Reading a minibinder interface on a TetR/AcrR regulator

The surface this binder covers is mostly helical, with aromatic and aliphatic side chains set among lysines, glutamates and serines. It belongs to a TetR/AcrR family transcriptional regulator from Burkholderiales. Nothing here is measured: structures and outcomes alike are computed.

Target sequence: MGRSSKRPYRSEARTAAAEETRGKVLEAGRSLFSRKGIDATTIAEIARRAGVSEATVYATVKSKSGLIEALMKDALFGPRYHAALEQVRQESDPVTRIALSAGVARAIYEGESAGLSLLMKASAFSPQLRKSQEAFEALRREMQLERIDALFEARRSRPGLTREAAATLLWMFTGREVYHKLVHESRWLPQEYEAWLQRTLVEALTDGKGAHKR

Starting binder, 71 residues: SIDELLGSLSFEEVAEIVKVSASDPKDPGEVWFYITLFKPYLSDEDAERLINLLREIYGDEIVDRVLKYLN

Computed backbone of the complex, before any changes:
Amino acid sequence: MGRSSKRPYRSEARTAAAEETRGKVLEAGRSLFSRKGIDATTIAEIARRAGVSEATVYATVKSKSGLIEALMKDALFGPRYHAALEQVRQESDPVTRIALSAGVARAIYEGESAGLSLLMKASAFSPQLRKSQEAFEALRREMQLERIDALFEARRSRPGLTREAAATLLWMFTGREVYHKLVHESRWLPQEYEAWLQRTLVEALTDGKGAHKR
Amino acid sequence: SIDELLGSLSFEEVAEIVKVSASDPKDPGEVWFYITLFKPYLSDEDAERLINLLREIYGDEIVDRVLKYLN
Repeated sequence: MGRSSKRPYRSEARTAAAEETRGKVLEAGRSLFSRKGIDATTIAEIARRAGVSEATVYATVKSKSGLIEALMKDALFGPRYHAALEQVRQESDPVTRIALSAGVARAIYEGESAGLSLLMKASAFSPQLRKSQEAFEALRREMQLERIDALFEARRSRPGLTREAAATLLWMFTGREVYHKLVHESRWLPQEYEAWLQRTLVEALTDGKGAHKR
Repeated sequence: SIDELLGSLSFEEVAEIVKVSASDPKDPGEVWFYITLFKPYLSDEDAERLINLLREIYGDEIVDRVLKYLN
């Protein structure tokens, strides 16, 4: 028994009960912050609205600052985002992985829209946020390269399309600006955006032959 | 304000928040998020401690991928 040795930190998987409790705490915080603001909201109020003890709120998010962090993270990298990304990770067909990129894009921007008016108001720190958003865009493009590489290795890319052009088009079509113009400015439903983007990505990037369905 | 709340955190408090927040050890986006949110409020020393914590949770490869684009 290695009780005297310290292990590197490792996050334990949350149980279904713990996940339900976290959901209640986050929803209580979102509701109270929206109605009366962050400064006016207390941990005691959050606990009461969530139907849990203050100790449970502390165990879940550690503090009001931790609750703000959790709400911001859930808006950007919440359950819908993780499910969408996991679908891509589990999919073996490279054309289908390209199509599933539409769901990932929707999950990112739908979450941002939901959280932006609530959580970003007080944080008007444009220079640092802009630099960080540029880094996120570069990271997003890099993560997409795995899907592009798989498409080309399988020889399922659109004829005449270079690997670099394919990467650029995937990154461009899944960009925030496309989501904003279609959903916010043109009032498309998010599911209409996703369906359109799926078709557009398959047509623009792949051989289009659904024939590899068998 | 959010700046006052985040700016008042010790590194130990940041570390506690990150440990309960981490959910997908394969996602560099989470690493990007923690650095983006907390690093501006930390000393250089505590920012290094944050990076080391993230390496313990996500592994060196994922953290290095994110740092490549933040520098």

Each variant makes two edits to the binder and is compared with the running best, initially the starting design. Since edits come in pairs, neither alone can be credited with an outcome.

We begin with phenylalanine in place of Leu50, which has no steady target contact, and lysine in place of Tyr69, which lies against the target's Ala135, Ala138, Leu139 and Glu142. In terms of predicted binding, these edits make the binder far inferior to the running best. No reliable pose emerges. Lysine may cover that largely nonpolar patch poorly, or the bulkier phenylalanine may disturb the binder's fold.

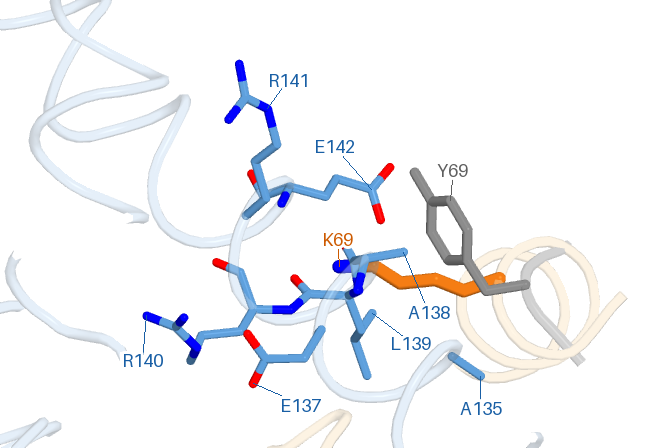
Lysine (orange) in place of Tyr69 (gray), overlaid on the earlier pose, with target residues including Ala135, Leu139 and Glu142 in blue. Here and below, any dashes link polar atoms that lie close in one sampled model; some don't hold up in repeat predictions, and the text doesn't count them.

Next comes isoleucine in place of Leu5, which touches the target's Lys64 and hydrogen-bonds through its backbone to Ser65, with leucine in place of Glu30, which forms a salt bridge with the target's Lys73. The predicted verdict is strongly detrimental. The complex cannot be modelled with confidence. Leucine cannot pair with a lysine's charge, and beta-branched isoleucine may suit the first helix less well.

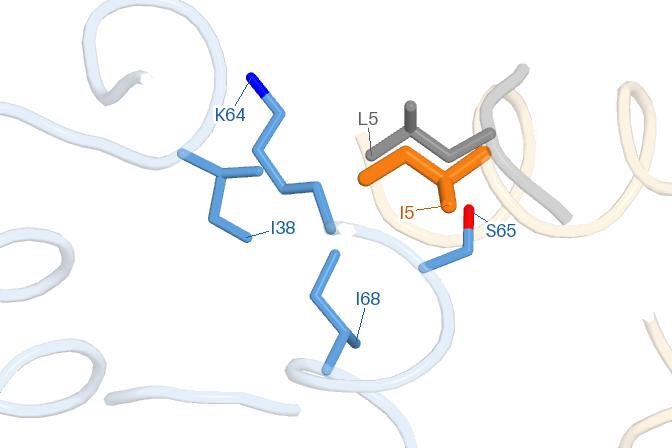
Isoleucine in place of Leu5, overlaid on the earlier pose near the target's Lys64 and Ser65.

Consider methionine in place of Leu6, which only grazes the target's Ser65, and phenylalanine in place of Tyr69, the ring beside the target's Leu139 and Glu142. After these edits, the binder is predicted to bind far more loosely. Its placement becomes uncertain. Phenylalanine keeps the ring and drops the hydroxyl, so position 69 may need both, though the methionine could be responsible.

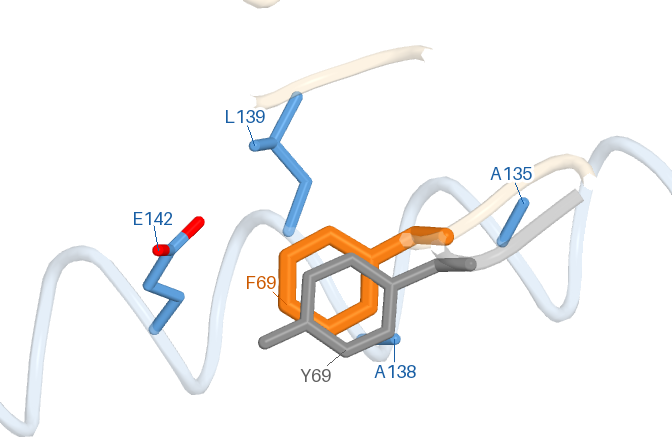
Phenylalanine in place of Tyr69, with the target's Ala135, Ala138, Leu139 and Glu142.

In the third helix, we put valine in place of Pro28, which rests on the target's Leu139 and Met143, and tyrosine in place of Phe33, which contacts the target's Glu69, Met72, Lys73, Leu76 and Phe77. This leaves modelled binding far inferior to that of the running best. There is no trustworthy pose to inspect. Burying a hydroxyl may be costly, and proline may help shape the start of the helix.

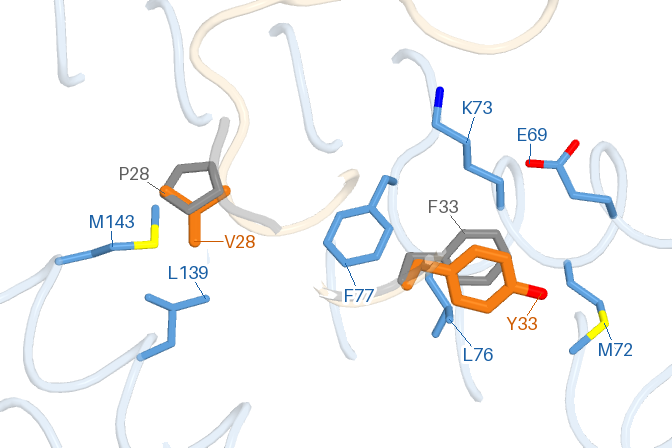
Valine in place of Pro28 and tyrosine in place of Phe33, overlaid on the earlier pose near the target's Met72, Leu76, Phe77, Leu139 and Met143.

Now take glutamate in place of Ser1, whose backbone hydrogen-bonds to the target's Asp39, and lysine in place of Glu30, the partner of the target's Lys73. The verdict, as computed, is severely detrimental. The binder finds no convincing position. Each edit could bring like charges together, and both replacements of Glu30 give up its salt bridge.

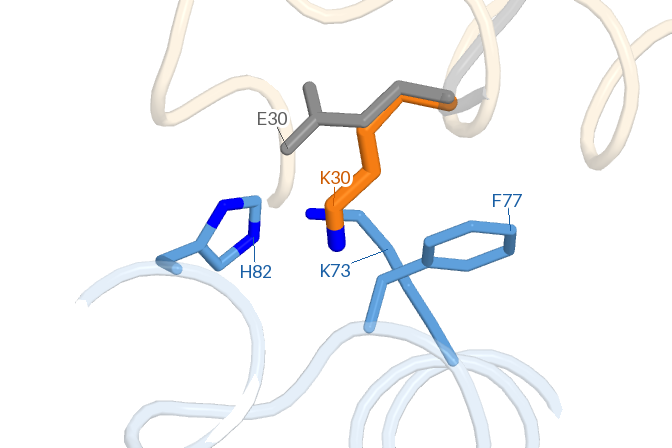
Lysine in place of Glu30, overlaid on the earlier pose near the target's Lys73, Phe77 and His82.

Two binder residues adjoin the target's Ser65: Leu6 brushes it and Leu9 rests against it. With phenylalanine in place of Leu6 and glutamate in place of Leu9, the binder is predicted to bind more tightly. Phe6 contacts the target's Ser65 and Ile68, while Glu9 keeps its contact with Ser65 and adds a hydrogen bond. Plausibly the ring fills space that leucine leaves open, and a polar side chain suits the serine. Both edits are carried forward in the new running best.

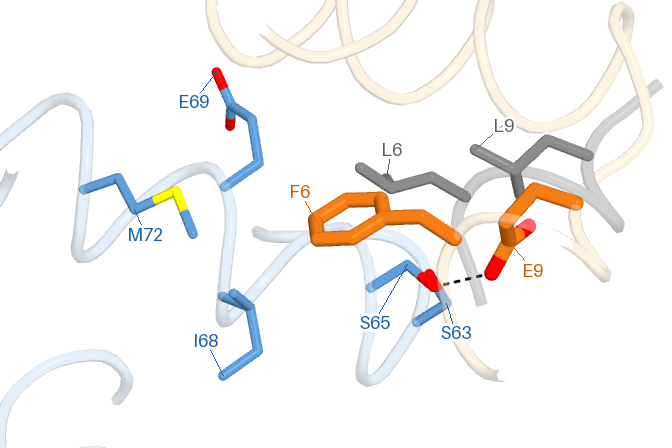
Phenylalanine in place of Leu6 and glutamate in place of Leu9, with the target's Ser65 and Ile68.

The next variant has tyrosine in place of Trp32, which lies against the target's Phe77, Ser132 and Phe136 and hydrogen-bonds to the serine's side chain and backbone. It also has leucine in place of Ile57, which touches the target's Tyr9. In expected binding, this variant is inferior to the running best. Tyr32 additionally reaches the target's Ala135 and Leu139, but the bond to the serine side chain goes, as do the contacts of the binder's Thr36 with that serine. Leu57 has no steady partner. Touching more residues need not mean fitting better.

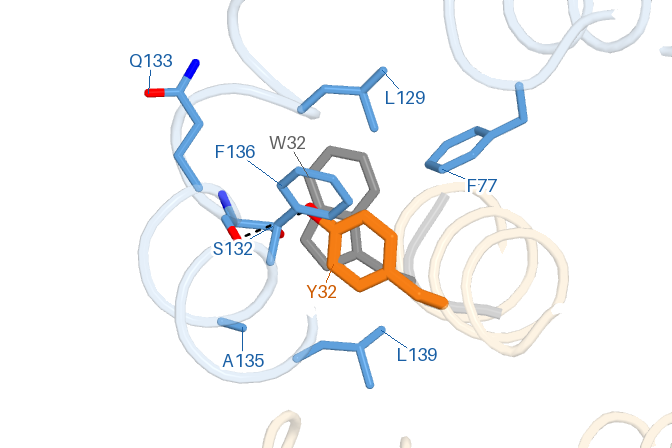
Tyrosine in place of Trp32, with the target's Phe77, Ser132, Phe136 and Leu139.

Suppose we put asparagine in place of Trp32, at the same aromatic site, and threonine in place of Ser23, which hydrogen-bonds to the target's Lys73. The modelled effect is strongly detrimental. Thr23 keeps its bond and adds a backbone bond to the target's Arg10. Asn32 preserves the hydrogen bonds to the target's Ser132 but no longer lies against Phe77 and Phe136. Together with the tyrosine variant, this suggests that a large ring matters here.

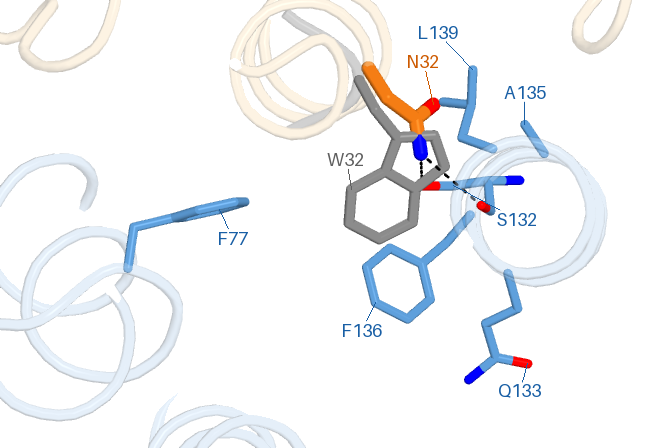
Asparagine in place of Trp32, with the target's Phe77, Ser132 and Phe136.

The binder's Glu16 touches the target's Lys62, and its Arg65 forms a salt bridge with the target's Glu142. With leucine in place of Glu16 and glutamine in place of Arg65, the binder is expected to bind much more loosely. No dependable pose results. Each edit removes a charge complementary to its target neighbor, which may explain the loss.

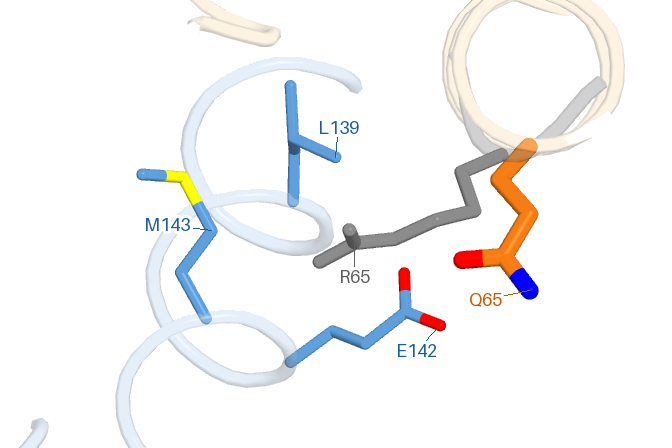
Glutamine in place of Arg65, overlaid on the earlier pose near the target's Leu139, Glu142 and Met143.

Next is asparagine in place of Glu9, which touches and hydrogen-bonds to the target's Ser65, with arginine in place of Glu56, which skims the target's Pro8 and Tyr9. Computed binding is on par with that of the running best, which stays unchanged. Asn9 keeps the hydrogen bond, and Arg56 makes no lasting contact. Position 9 seems to call for a hydrogen-bonding group, not necessarily a charge.

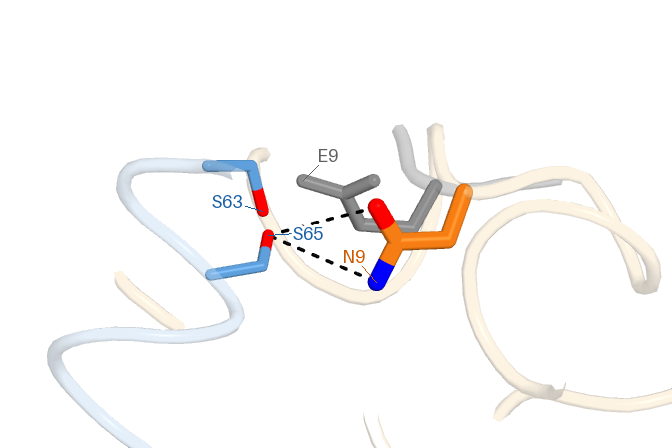
Asparagine in place of Glu9, with the target's Ser63 and Ser65.

We then put glutamate in place of Ile17, which lies over the target's Ser65, Gly66 and Glu69, and lysine in place of Arg65, the partner of the target's Glu142. The predicted verdict is detrimental. Glu17 retains only Gly66, and Lys65 touches the target's Leu139 and Glu142 without a salt bridge. An acid probably sits poorly near Glu69, and positive charge alone may not substitute for arginine's reach and geometry.

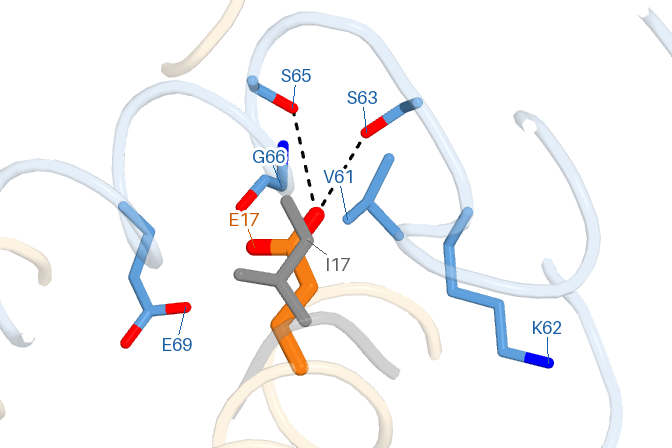
Glutamate in place of Ile17, with the target's Ser65, Gly66 and Glu69.

Another variant has glutamate in place of Asp3, here only lightly touching the target's Ala122, Ser123 and Ala124, and valine in place of Thr36, which contacts and hydrogen-bonds to the target's Ser132. The binder is now predicted to bind more loosely. Glu3 just grazes the target's Ser126, while Val36 rests on Ser132 and Ala135 with no hydrogen bond. Valine has threonine's shape without its hydroxyl, so the missing bond is one possible cause.

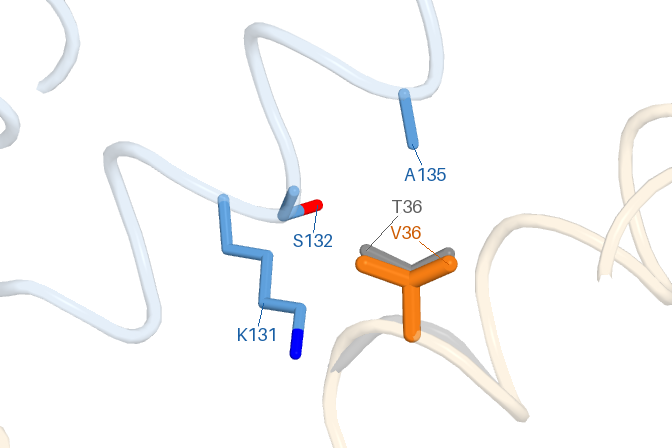
Valine in place of Thr36, with the old binder overlaid on the new pose near the target's Lys131, Ser132 and Ala135.

The binder's Val20 touches the target's Lys62 and bonds through its backbone to Arg14, while Gly29 scarcely reaches the target's Phe77, Phe136 and Leu139. Asparagine in place of Val20 and asparagine in place of Gly29 make predicted binding superior to that of the running best. Asn20 keeps Lys62, trades Arg14 for Arg10, and hydrogen-bonds to the backbone of the target's Thr60. Asn29 lies against the target's Phe77 and Met143 and hydrogen-bonds to Tyr81. The amides seem to fill space and find polar partners, enough to offset losses such as the Thr36 hydrogen bond. This becomes the running best, and both edits are kept.

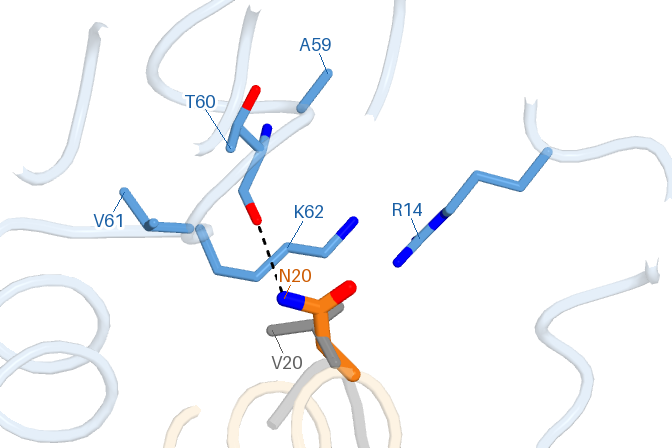
Asparagine in place of Val20, with the target's Arg14, Thr60 and Lys62.

Now comes aspartate in place of Pro28, which sits on the target's Leu139 and Met143, and asparagine in place of Ile57, by now without a steady target contact. The computed verdict is heavily detrimental. The pose is too uncertain to read. Aspartate would bring charge to a nonpolar patch, but nonpolar valine also appears in a variant that fares badly, so proline's shape may matter. Ile57 might also support the binder's fold.

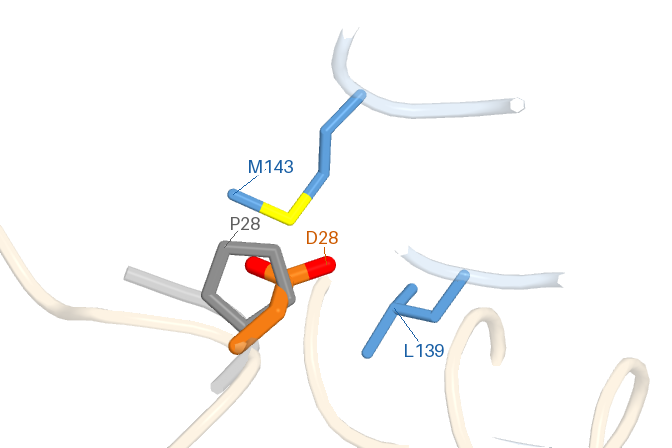
Aspartate in place of Pro28, overlaid on the earlier pose near the target's Leu139 and Met143.

Take aspartate in place of Asn29, which meets the target's Phe77, Tyr81 and Met143, and leucine in place of Tyr41, which now lies on the target's Ala124 and Phe125. After these edits, the binder is expected to bind far more loosely. Asp29 keeps Phe77 and the Tyr81 hydrogen bond but exchanges Met143 for Phe136. Leu41 only brushes the target's Ser65, and the binder's first two residues lose the target's Asp39 and Ile38. A charge among aromatic rings and the lost tyrosine packing could each contribute.

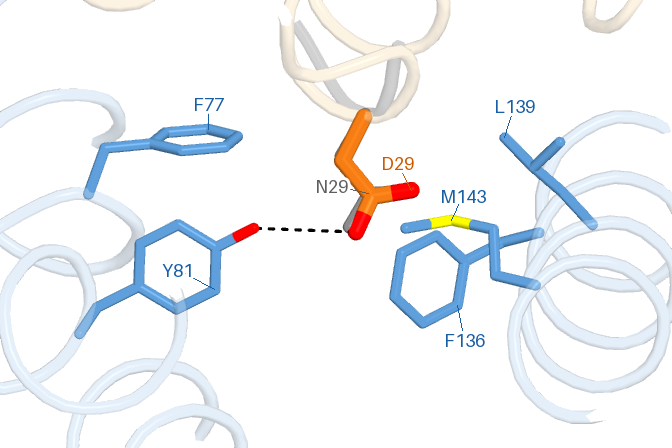
Aspartate in place of Asn29, with the target's Phe77, Tyr81, Phe136 and Met143.

Consider leucine in place of Phe33, which spans the target's Glu69, Met72, Lys73, Leu76 and Phe77, with arginine in place of Tyr41, the ring on the target's Ala124 and Phe125. The result is far inferior to the running best in modelled binding. The pose shifts: Leu33 no longer reaches Leu76 or Phe77, and Arg41 hydrogen-bonds to the target's Ser65 instead of its former partners. The two rings probably help hold the binder in register.

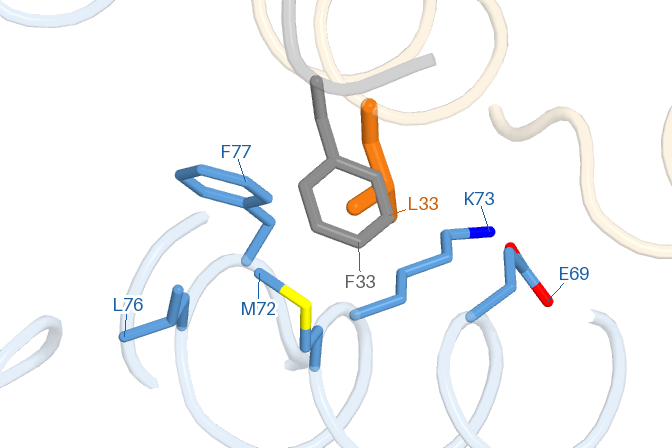
Leucine in place of Phe33, with the target's Glu69, Met72, Lys73, Leu76 and Phe77.

In the first helix, Asp3 now hydrogen-bonds to the target's Ser123 and to the backbone of Ser123 and Ala124, while Glu4 sits near the like-charged target residue Asp39. We put tyrosine in place of Asp3 and tyrosine in place of Glu4. The predicted verdict is detrimental. Neither tyrosine holds a steady contact. Any relief of charge repulsion seems to be outweighed by losing the aspartate's hydrogen bonds.

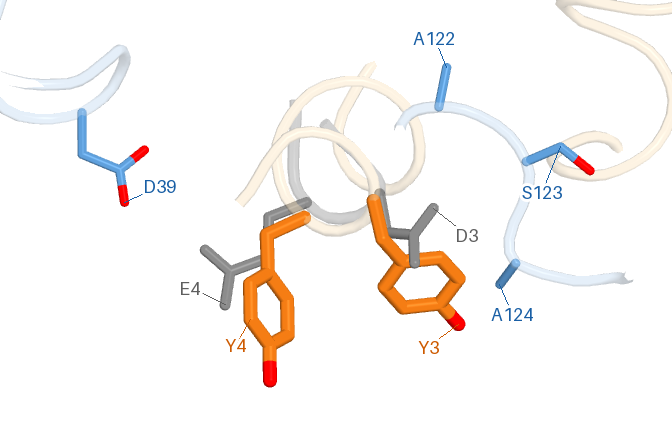
Tyrosine in place of both Asp3 and Glu4, with the target's Asp39, Ala122, Ser123 and Ala124.

The best design overall carries phenylalanine in place of Leu6, glutamate in place of Leu9, and asparagine in place of both Val20 and Gly29. It is predicted to bind far better than the starting design, with a confidently modelled interface.

Final sequence: SIDELFGSESFEEVAEIVKNSASDPKDPNEVWFYITLFKPYLSDEDAERLINLLREIYGDEIVDRVLKYLN

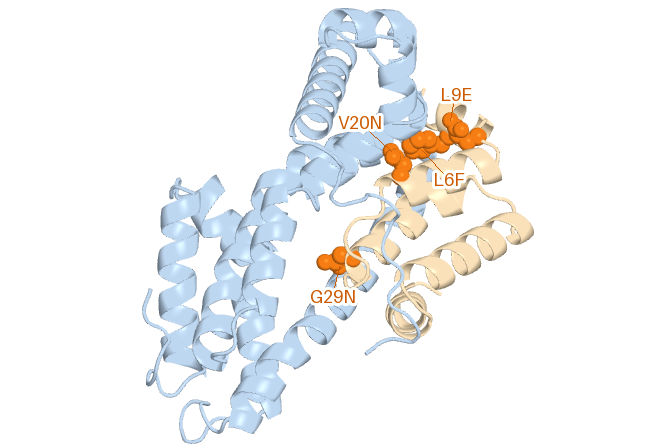
The whole final complex, with the target pale blue, the binder pale orange and the side chains that differ from the start as orange spheres.

What does this target want? Allowing for the pairing of edits, the predictions favor a binder anchored by aromatic side chains: Trp32 against the target's Phe77 and Phe136, Phe33 against Met72, Leu76 and Phe77, Tyr41 against Phe125, Tyr69 against Leu139 and Glu142, and Phe6 against Ile68. They also favor keeping Pro28 over the target's Leu139 and Met143, and Ile17 over Gly66.

Around these anchors, they favor matched polar groups: Glu30 for the target's Lys73, Arg65 for Glu142, Asp3 for Ser123, glutamate or asparagine at position 9 for Ser65, and asparagines at positions 20 and 29 for Thr60 and Tyr81. They disfavor shrinking the rings, breaking the salt bridges, and placing acids beside nonpolar patches or the target's Glu69. Even conservative swaps, such as tyrosine for Phe33 or phenylalanine for Tyr69, deserve caution.